A tryptophan, with a broad ring for packing and an NH group for hydrogen bonding, lies in a β-strand of the target, a bacterial ThuA-like domain-containing protein.

The target sequence is: MLPRCLALLPLLALTACAHPVPENPQWLTYAGGEGPGKGKHIVLIAADQEYRSEQSMPMLAKVLSTHHGFDCTVLFAVNEQGLVDPTMPVYPEKGKEKEFKTHHIPGLEHLASADQVIFFCRLLTLPMSERELIVKYVDSGKPFIALRTANHGFHGALPYKLAGKQVNWGEDVLGGSFRGHHGRYHADSTRGIFVEAQKDHPILRGVTDVWGNSDVYRTYKEGGSLPAGCTALVWGQPLMGRKPDDAPNPKLEALPVAWFKTWRTSTGREARVFQCTMGSGDDFRSAGLRRLVINAAYWGMEMEPAITPTRSVETVGPYDPLATGFDYRRLGITPKPVSAYR

The starting design, a 91-residue minibinder, is: MRRRWSYRFYVMLARRRGRKRLVFVVVLERENRLALFAFKLSPKDVRKYRRGGFSKRELRKLFREHRKEVEEILRRLGLELDDDFDDDDDD

Modelled complex:
Amino acid sequence: MLPRCLALLPLLALTACAHPVPENPQWLTYAGGEGPGKGKHIVLIAADQEYRSEQSMPMLAKVLSTHHGFDCTVLFAVNEQGLVDPTMPVYPEKGKEKEFKTHHIPGLEHLASADQVIFFCRLLTLPMSERELIVKYVDSGKPFIALRTANHGFHGALPYKLAGKQVNWGEDVLGGSFRGHHGRYHADSTRGIFVEAQKDHPILRGVTDVWGNSDVYRTYKEGGSLPAGCTALVWGQPLMGRKPDDAPNPKLEALPVAWFKTWRTSTGREARVFQCTMGSGDDFRSAGLRRLVINAAYWGMEMEPAITPTRSVETVGPYDPLATGFDYRRLGITPKPVSAYR
Amino acid sequence: MRRRWSYRFYVMLARRRGRKRLVFVVVLERENRLALFAFKLSPKDVRKYRRGGFSKRELRKLFREHRKEVEEILRRLGLELDDDFDDDDDD
């Protein structure tokens, strides 16, 4: 009796200790460790289809929480089963428009408690209720960061008018929207070069060796420049290949890839806005890029004195993103529970 | 007031056509523009670099040897070099 009960108890205890997989959480949370970010909340939105934001945003959240002390919440675009699904179409199929399903991001109510938001989204058709939560944050005067596709993160207009005029998300709020790839798509990499006049800006503190193995974006017409009110921090020079020491592309000038501006809200507050057109999953293997974005998060929250050149930006655990692009079958990308990206 | 180009010159190791080579880099920057050029060093200039590198004056001389090619490339981009780049008395 007792020996059999003891054997059953260890087996049952192992079954109980081999905890059942919890129900799929609707978002990820990371409690802040020690650091200057204690008491601050950052929300990261992982909702693109092409550049592995589902892998890079949890990675960045771990760095921000573990090394910098920020509480972080990572929200995802999910399918009808609540699974993270980068493969969801962003356009209706011709002849099958009624079969198109809108996108959904559970947890956008967390924007109400956010001190900073990092947007990495692409061409989302969100319900009006979700668009309204985004607009409430953007009009709040709180800071935000837009990574790569975020300047064309939404299909159609957000429900956002100022003085009777429709606000354009990419052009008006972020200082430019996607107008084309700069550098050959999937063939060129990009070397970051600091804008000389801004070399001492707090966002650039301790930032070295900014490089990504992808192209970047043109956000203004050829021959133009960033809109008034934007301050460029980093030039992006296309390289002739996918390695950091490849020579510059001789046919393409550098253009701005990271800049800041303010956004004047309906109540007259001025939000700090940072946009970076780098940010493919592999780009974030660069410690220089991670530091740039992390420093921009501090800067947005007016925490410039807490930016140091030496606080760690090393990844927490392995970071091995899948390649960029839409070849989901070849890449092995399938819908997964939110918990799979922890 | 019209802004002039800021000129920076240096030598670095860069990959070209699968091989690492020493290149002379020219960086031209204005308020709203940056153009970057890389030229393979001649065998003579490779030896010069290996013996101790280039002074600021020597880098400017190397730029003058590439000036016409830089001007041609800038023209294709719709840009022009400053007319008053000082080659004579600067140092």

Every structure and every shift in binding described here comes from computation, not experiment. Each design is made from the current lead, the best one so far. At first this is the starting design, which has no reliable placement on the target.

The first design combines E29Q, R33K and L34A and is predicted to impair binding. It removes a charge from binder strand 2 and shortens two side chains in strand 3. With no trustworthy pose before or after, contacts cannot explain the result.

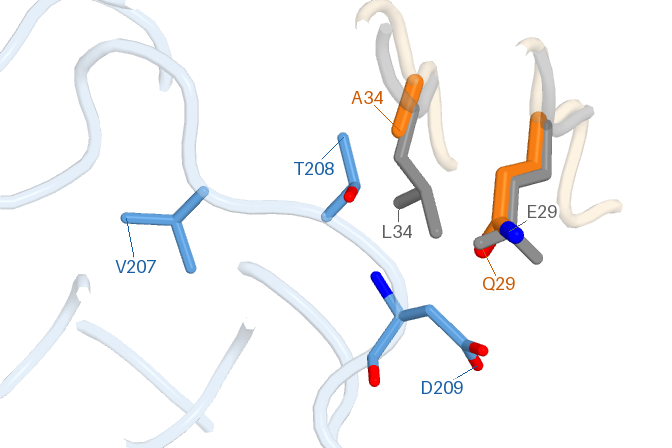
E29Q and L34A, with the old binder laid onto the new pose, show old side chains in gray, new ones in orange, and target Val207, Thr208 and Asp209 in blue. The close-ups each come from a single predicted structure, whose polar contacts are dashed; the text counts only contacts that most of the models share.

E29A, A38Q and L77F together are also predicted to impair binding. The binder loses an acid in strand 2 and gains an amide in strand 3 and a ring in helix 2, but its position remains uncertain.

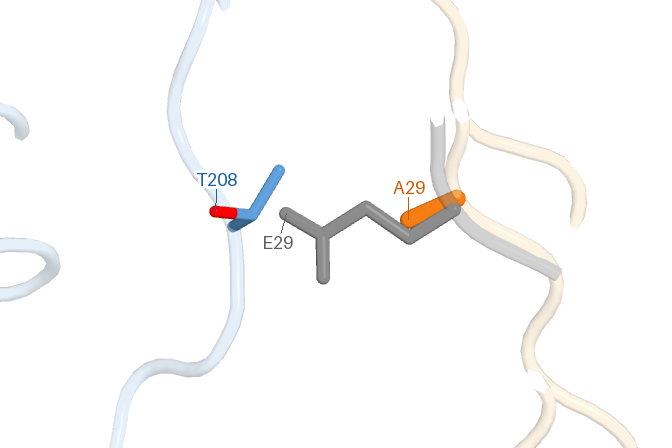
E29A appears with target Thr208, the old binder laid onto the new pose.

For E29D with L77M, the prediction is impaired binding. A shorter acid in strand 2 and a more flexible side chain in helix 2 yield no dependable interface.

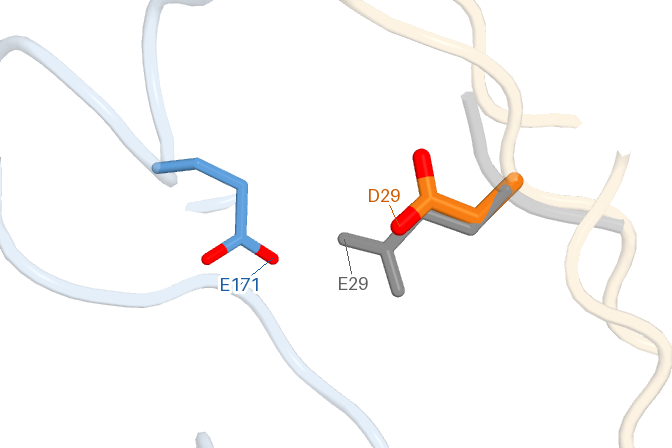
E29D appears with target Glu171, the old binder overlaid on the new pose.

Pairing R15Q with L36A is predicted to impair binding. Strand 1 gives up a positive charge and strand 3 some nonpolar bulk, and the placement stays unresolved.

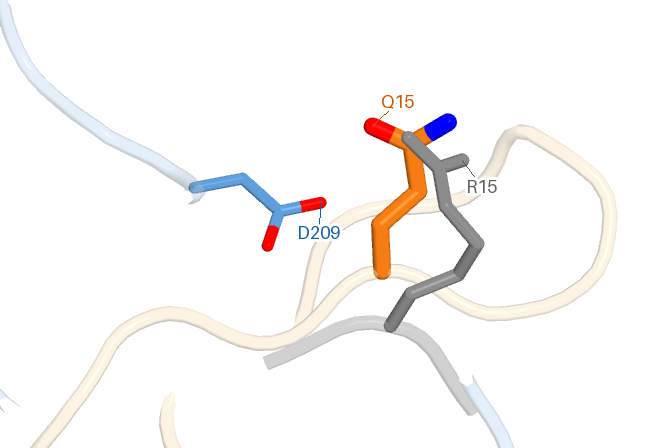
R15Q is drawn with target Asp209, the old binder laid onto the new pose.

R33W and L34G are expected to impair binding. They set a large ring beside a glycine in strand 3. Glycine generally destabilizes strands, though there are no reliable contacts from which to infer a cause.

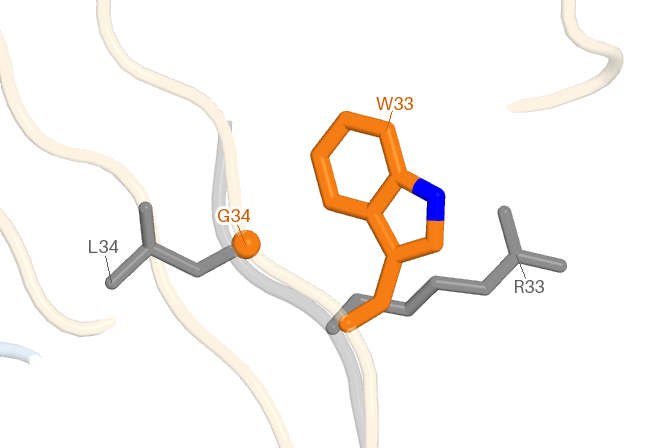
R33W and L34G are shown with the old binder on the new pose and no target residue near enough to draw.

At the same positions, R33L and L34F are predicted to impair binding too. This more hydrophobic strand 3 still finds no definite seat on the target.

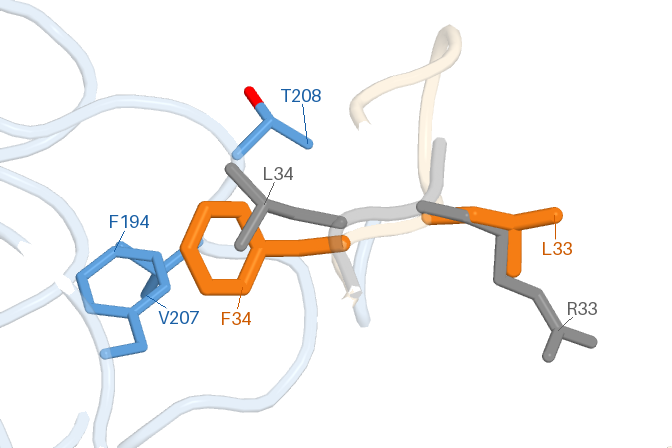
R33L and L34F appear with target Phe194, Val207 and Thr208, the old binder laid onto the new pose.

With R15L and R33F, modelled binding is again impaired. Nonpolar groups replace arginines in strands 1 and 3 without settling the pose, so the starting design remains the current lead.

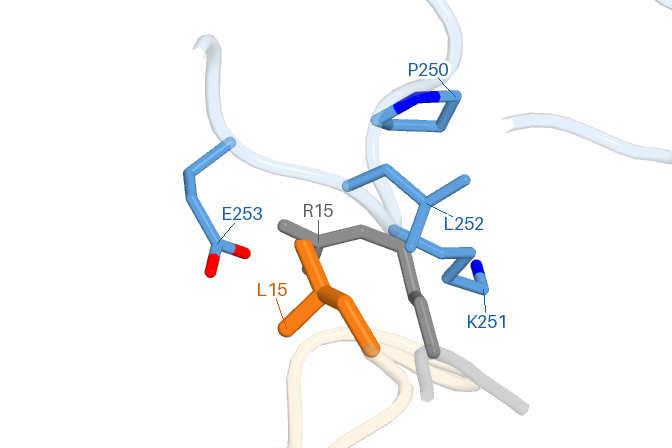
R15L appears with target Pro250 through Glu253, the old binder overlaid on the new pose.

L36M and L77F together are predicted to improve binding greatly. The binder now takes a well-defined position. Its Met36, in strand 3, rests against target Gln237 and Pro248, while its Phe77, in helix 2, lies along the target loop at Lys251, Leu252 and Glu253. Unbranched methionine can adapt to an uneven surface, and a phenyl ring can cover both leucine and the hydrocarbon stems of charged residues. Neither edit can take sole credit, and L77F did not suffice alongside E29A and A38Q. Both carry forward in the new current lead.

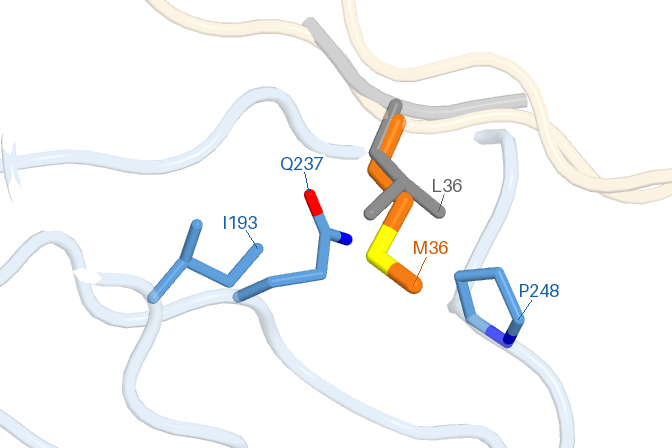
L36M is shown with target Ile193, Gln237 and Pro248.

R33Y with L79F is predicted to impair binding severely. In the current lead, Arg33 of strand 3 forms a salt bridge with target Glu253, which the binder's loop residue Leu79 only grazes. After the edits the pose becomes uncertain. Tyrosine cannot supply the positive charge, a plausible cause, although the added ring at 79 may contribute.

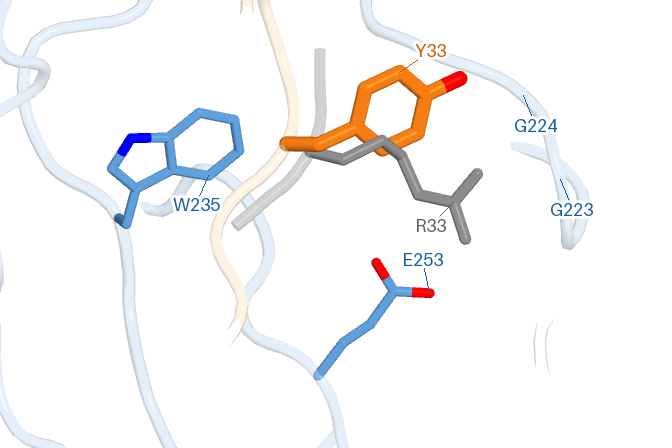
R33Y, laid onto the earlier pose, appears with target Gly223, Gly224, Trp235 and Glu253.

The design bearing R15K and M36H is expected to impair binding sharply. Binder Arg15, in strand 1, lies against target Asp245, Asp246 and the like-charged Lys243. It forms a salt bridge with Asp245 and backbone-to-backbone hydrogen bonds with Asp245 and Ala247. Lysine keeps the charge but lacks the flat guanidinium group, and histidine is stiffer and more polar than the methionine that meets target Gln237 and Pro248. Either edit could explain why this design has no reliable pose.

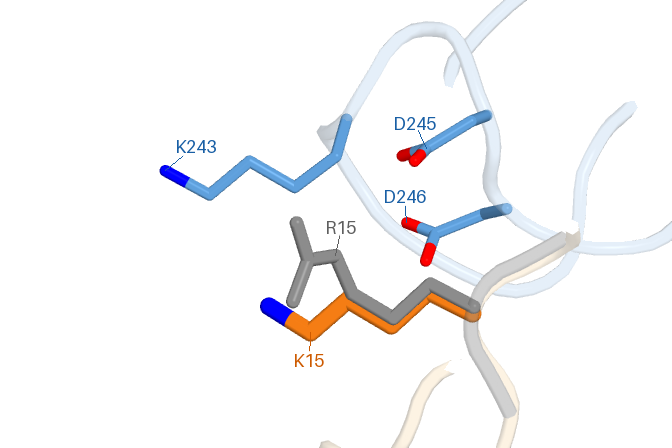
R15K is drawn with target Lys243, Asp245 and Asp246.

R8K and L34A are predicted to improve binding. In binder strand 1, Arg8 only brushes target Ile193, Phe194 and Glu196, whereas Lys8 forms a salt bridge with Glu196. In strand 3, Ala34 gives up leucine's packing against target Ile193 and Ala254 but keeps the contact with Trp235 and the backbone hydrogen bond to Ala254. Binder Val27 and Met36 now reach target Ile193, and binder Ala35 meets target Glu253. The smaller side chain may let its neighbors settle closer, though its effect cannot be separated from that of Lys8. Both edits enter the current lead.

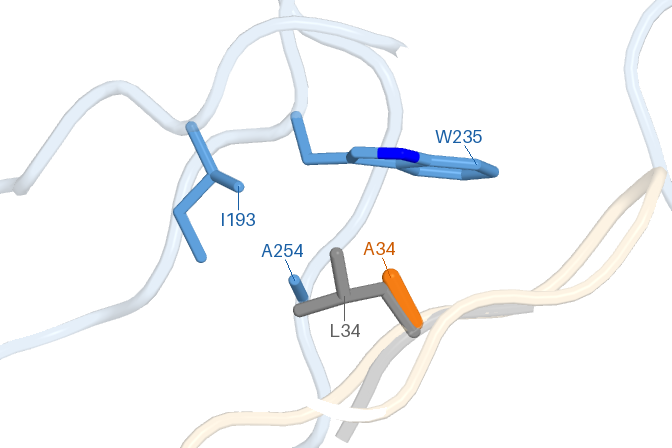
L34A is shown with target Ile193, Trp235 and Ala254.

Combining E31D, N32G and R76I is predicted to impair binding greatly. Beforehand, the binder's loop residue Asn32 rests on target Ser225, its neighbor Glu31 skims target Trp235, and Arg76 of helix 2 just reaches target Pro250. Afterward no placement is dependable. These light contacts explain little, although glycine may loosen the loop leading into strand 3.

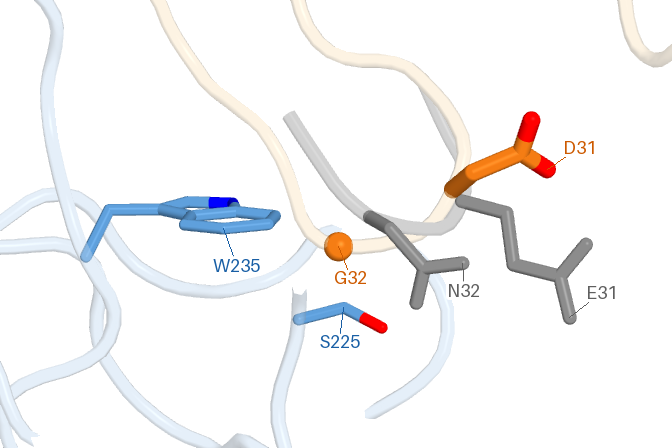
N32G and E31D, laid onto the earlier pose, appear with target Ser225 and Trp235.

For K8I, A14D and F77M, the prediction is strongly impaired binding, and the pose again becomes uncertain. In binder strand 1, Ile8 cannot form the salt bridge to target Glu196, and Asp14 puts an acid where alanine lightly touched target Asp245. In helix 2, Met77 lacks the ring that covered target Lys251 through Glu253. Lost attraction, new repulsion and poorer packing are all possible causes.

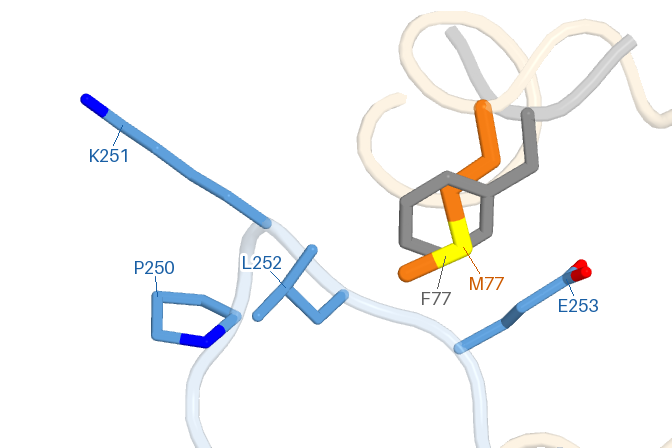
F77M is drawn with target Pro250, Lys251, Leu252 and Glu253.

L13I and R33K are predicted to impair binding by a wide margin. Binder position 13, in strand 1, has only glancing contact with target Asp245 as either residue. In strand 3, however, Lys33 trades arginine's salt bridge with target Glu253 for hydrogen bonding to the backbone of target Gly223 and Gly224. This suggests that positive charge alone is insufficient and that arginine's reach and forked tip matter. The current lead stands.

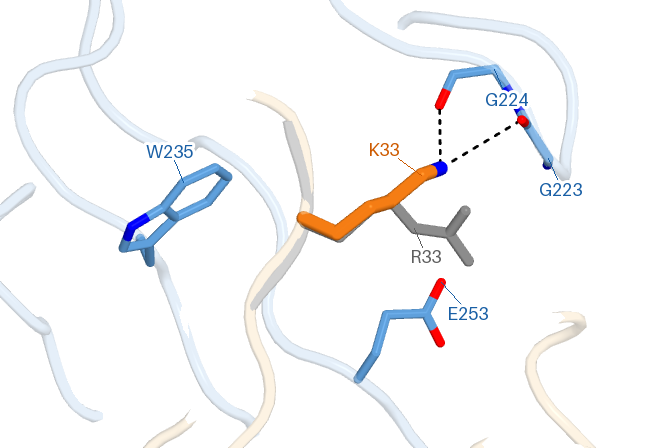
R33K is shown with target Gly223, Gly224, Trp235 and Glu253.

Together, M12S, K20R and E29Q are expected to improve binding. Binder position 12, in strand 1, makes no lasting target contact before or after, and position 20, in strand 2, keeps its salt bridge to target Asp245. Also in strand 2, Gln29 retains glutamate's packing against target Val195, Glu196 and Trp235 and its hydrogen bonds to Trp235 and the Glu196 backbone. It adds a hydrogen bond to the backbone of target Phe194. An amide may suit this spot because it both donates and accepts hydrogen bonds and brings no negative charge near Glu196.

Elsewhere, binder Arg15 gains packing against target Lys243 and binder Met36 against target Arg191, while binder Lys8 loses its salt bridge. E29Q is not tested alone, and all three edits join the current lead. Both E29Q and L34A also appear in the first design, so an edit discarded in one combination can belong to a gain in another.

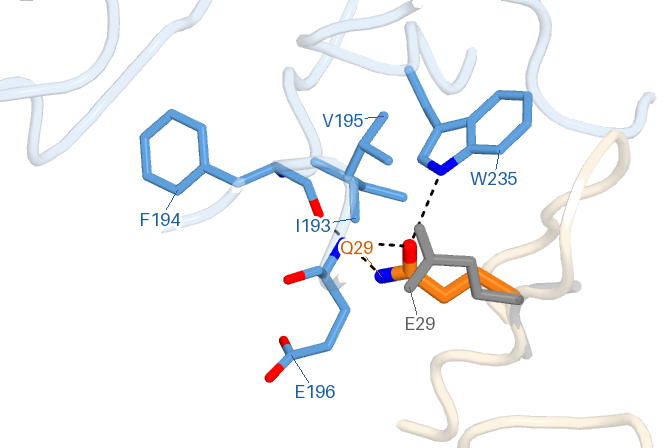
E29Q is drawn with target Ile193 through Glu196 and Trp235.

A14K with E31R is predicted to leave binding essentially unchanged. Binder Lys14, in strand 1, lies against target Ala247 as alanine does, and loop position 31 still only skims target Trp235. The new charges find no evident partners, and neither edit is kept.

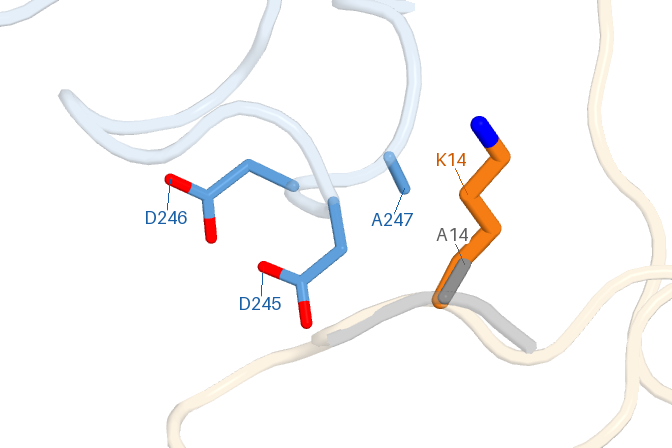
A14K is shown with target Asp245, Asp246 and Ala247.

Q29H and F77Y are predicted to impair binding heavily. Binder His29 still touches target Trp235 but loses glutamine's hydrogen bonds and its packing against Val195 and Glu196. Binder Tyr77 preserves the ring's contacts with target Lys251 through Glu253 and adds hydrogen bonds to the backbone of Pro250 and Leu252. The losses at position 29 are the likelier cause, though a cost from the new hydroxyl cannot be excluded.

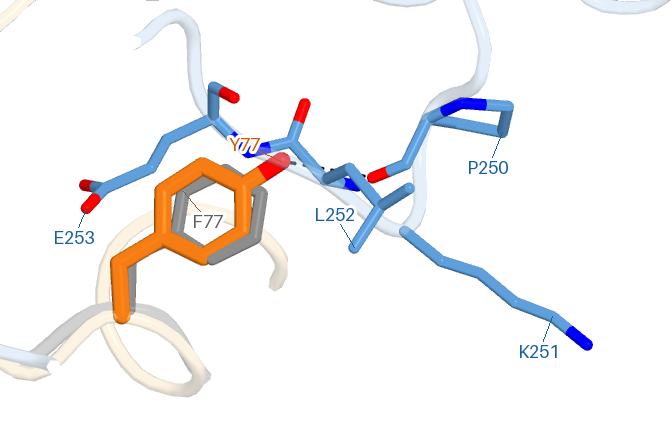
F77Y is drawn with target Pro250, Lys251, Leu252 and Glu253.

The best design overall carries R8K, M12S, K20R, E29Q, L34A, L36M and L77F. Its interface is modelled with confidence, and it is predicted to bind far better than the starting design.

Its sequence is: MRRRWSYKFYVSLARRRGRRRLVFVVVLQRENRAAMFAFKLSPKDVRKYRRGGFSKRELRKLFREHRKEVEEILRRFGLELDDDFDDDDDD

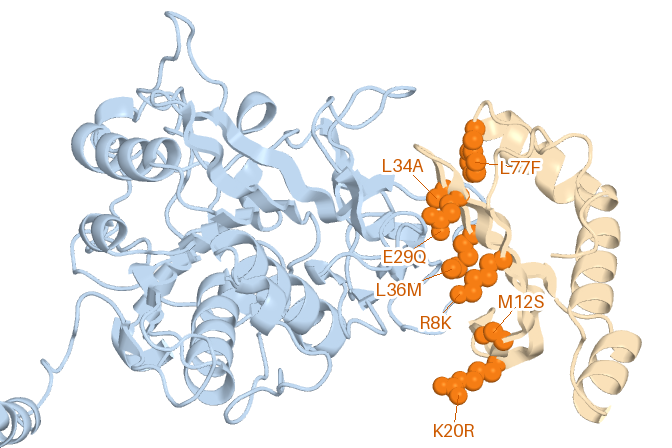
The whole final complex shows the target in pale blue, the binder in pale orange, and side chains that differ from the start as orange spheres.

Against this target, the predictions favor a binder with fitted nonpolar contacts: a flexible methionine at 36 against target Arg191, Ile193, Gln237 and Pro248, and a phenyl ring at 77 along target Lys251 through Glu253. Small binder residues complete the surface, with Val27 on target Ile193, Ala34 on Trp235, Ala35 on Glu253 and Ala38 on Pro248. For polar contacts, they favor binder arginines at 15 and 20 for target Asp245, an arginine at 33 for target Glu253, and a glutamine at 29 that hydrogen-bonds to target Trp235 and the nearby backbone.

The things to avoid are less certain, because every edit comes with others. The predictions disfavor designs that replace binder Arg15 or Arg33, even with lysine, put histidine at 29 or 36, remove the ring at 77, place an acid at 14, or introduce glycine at 32.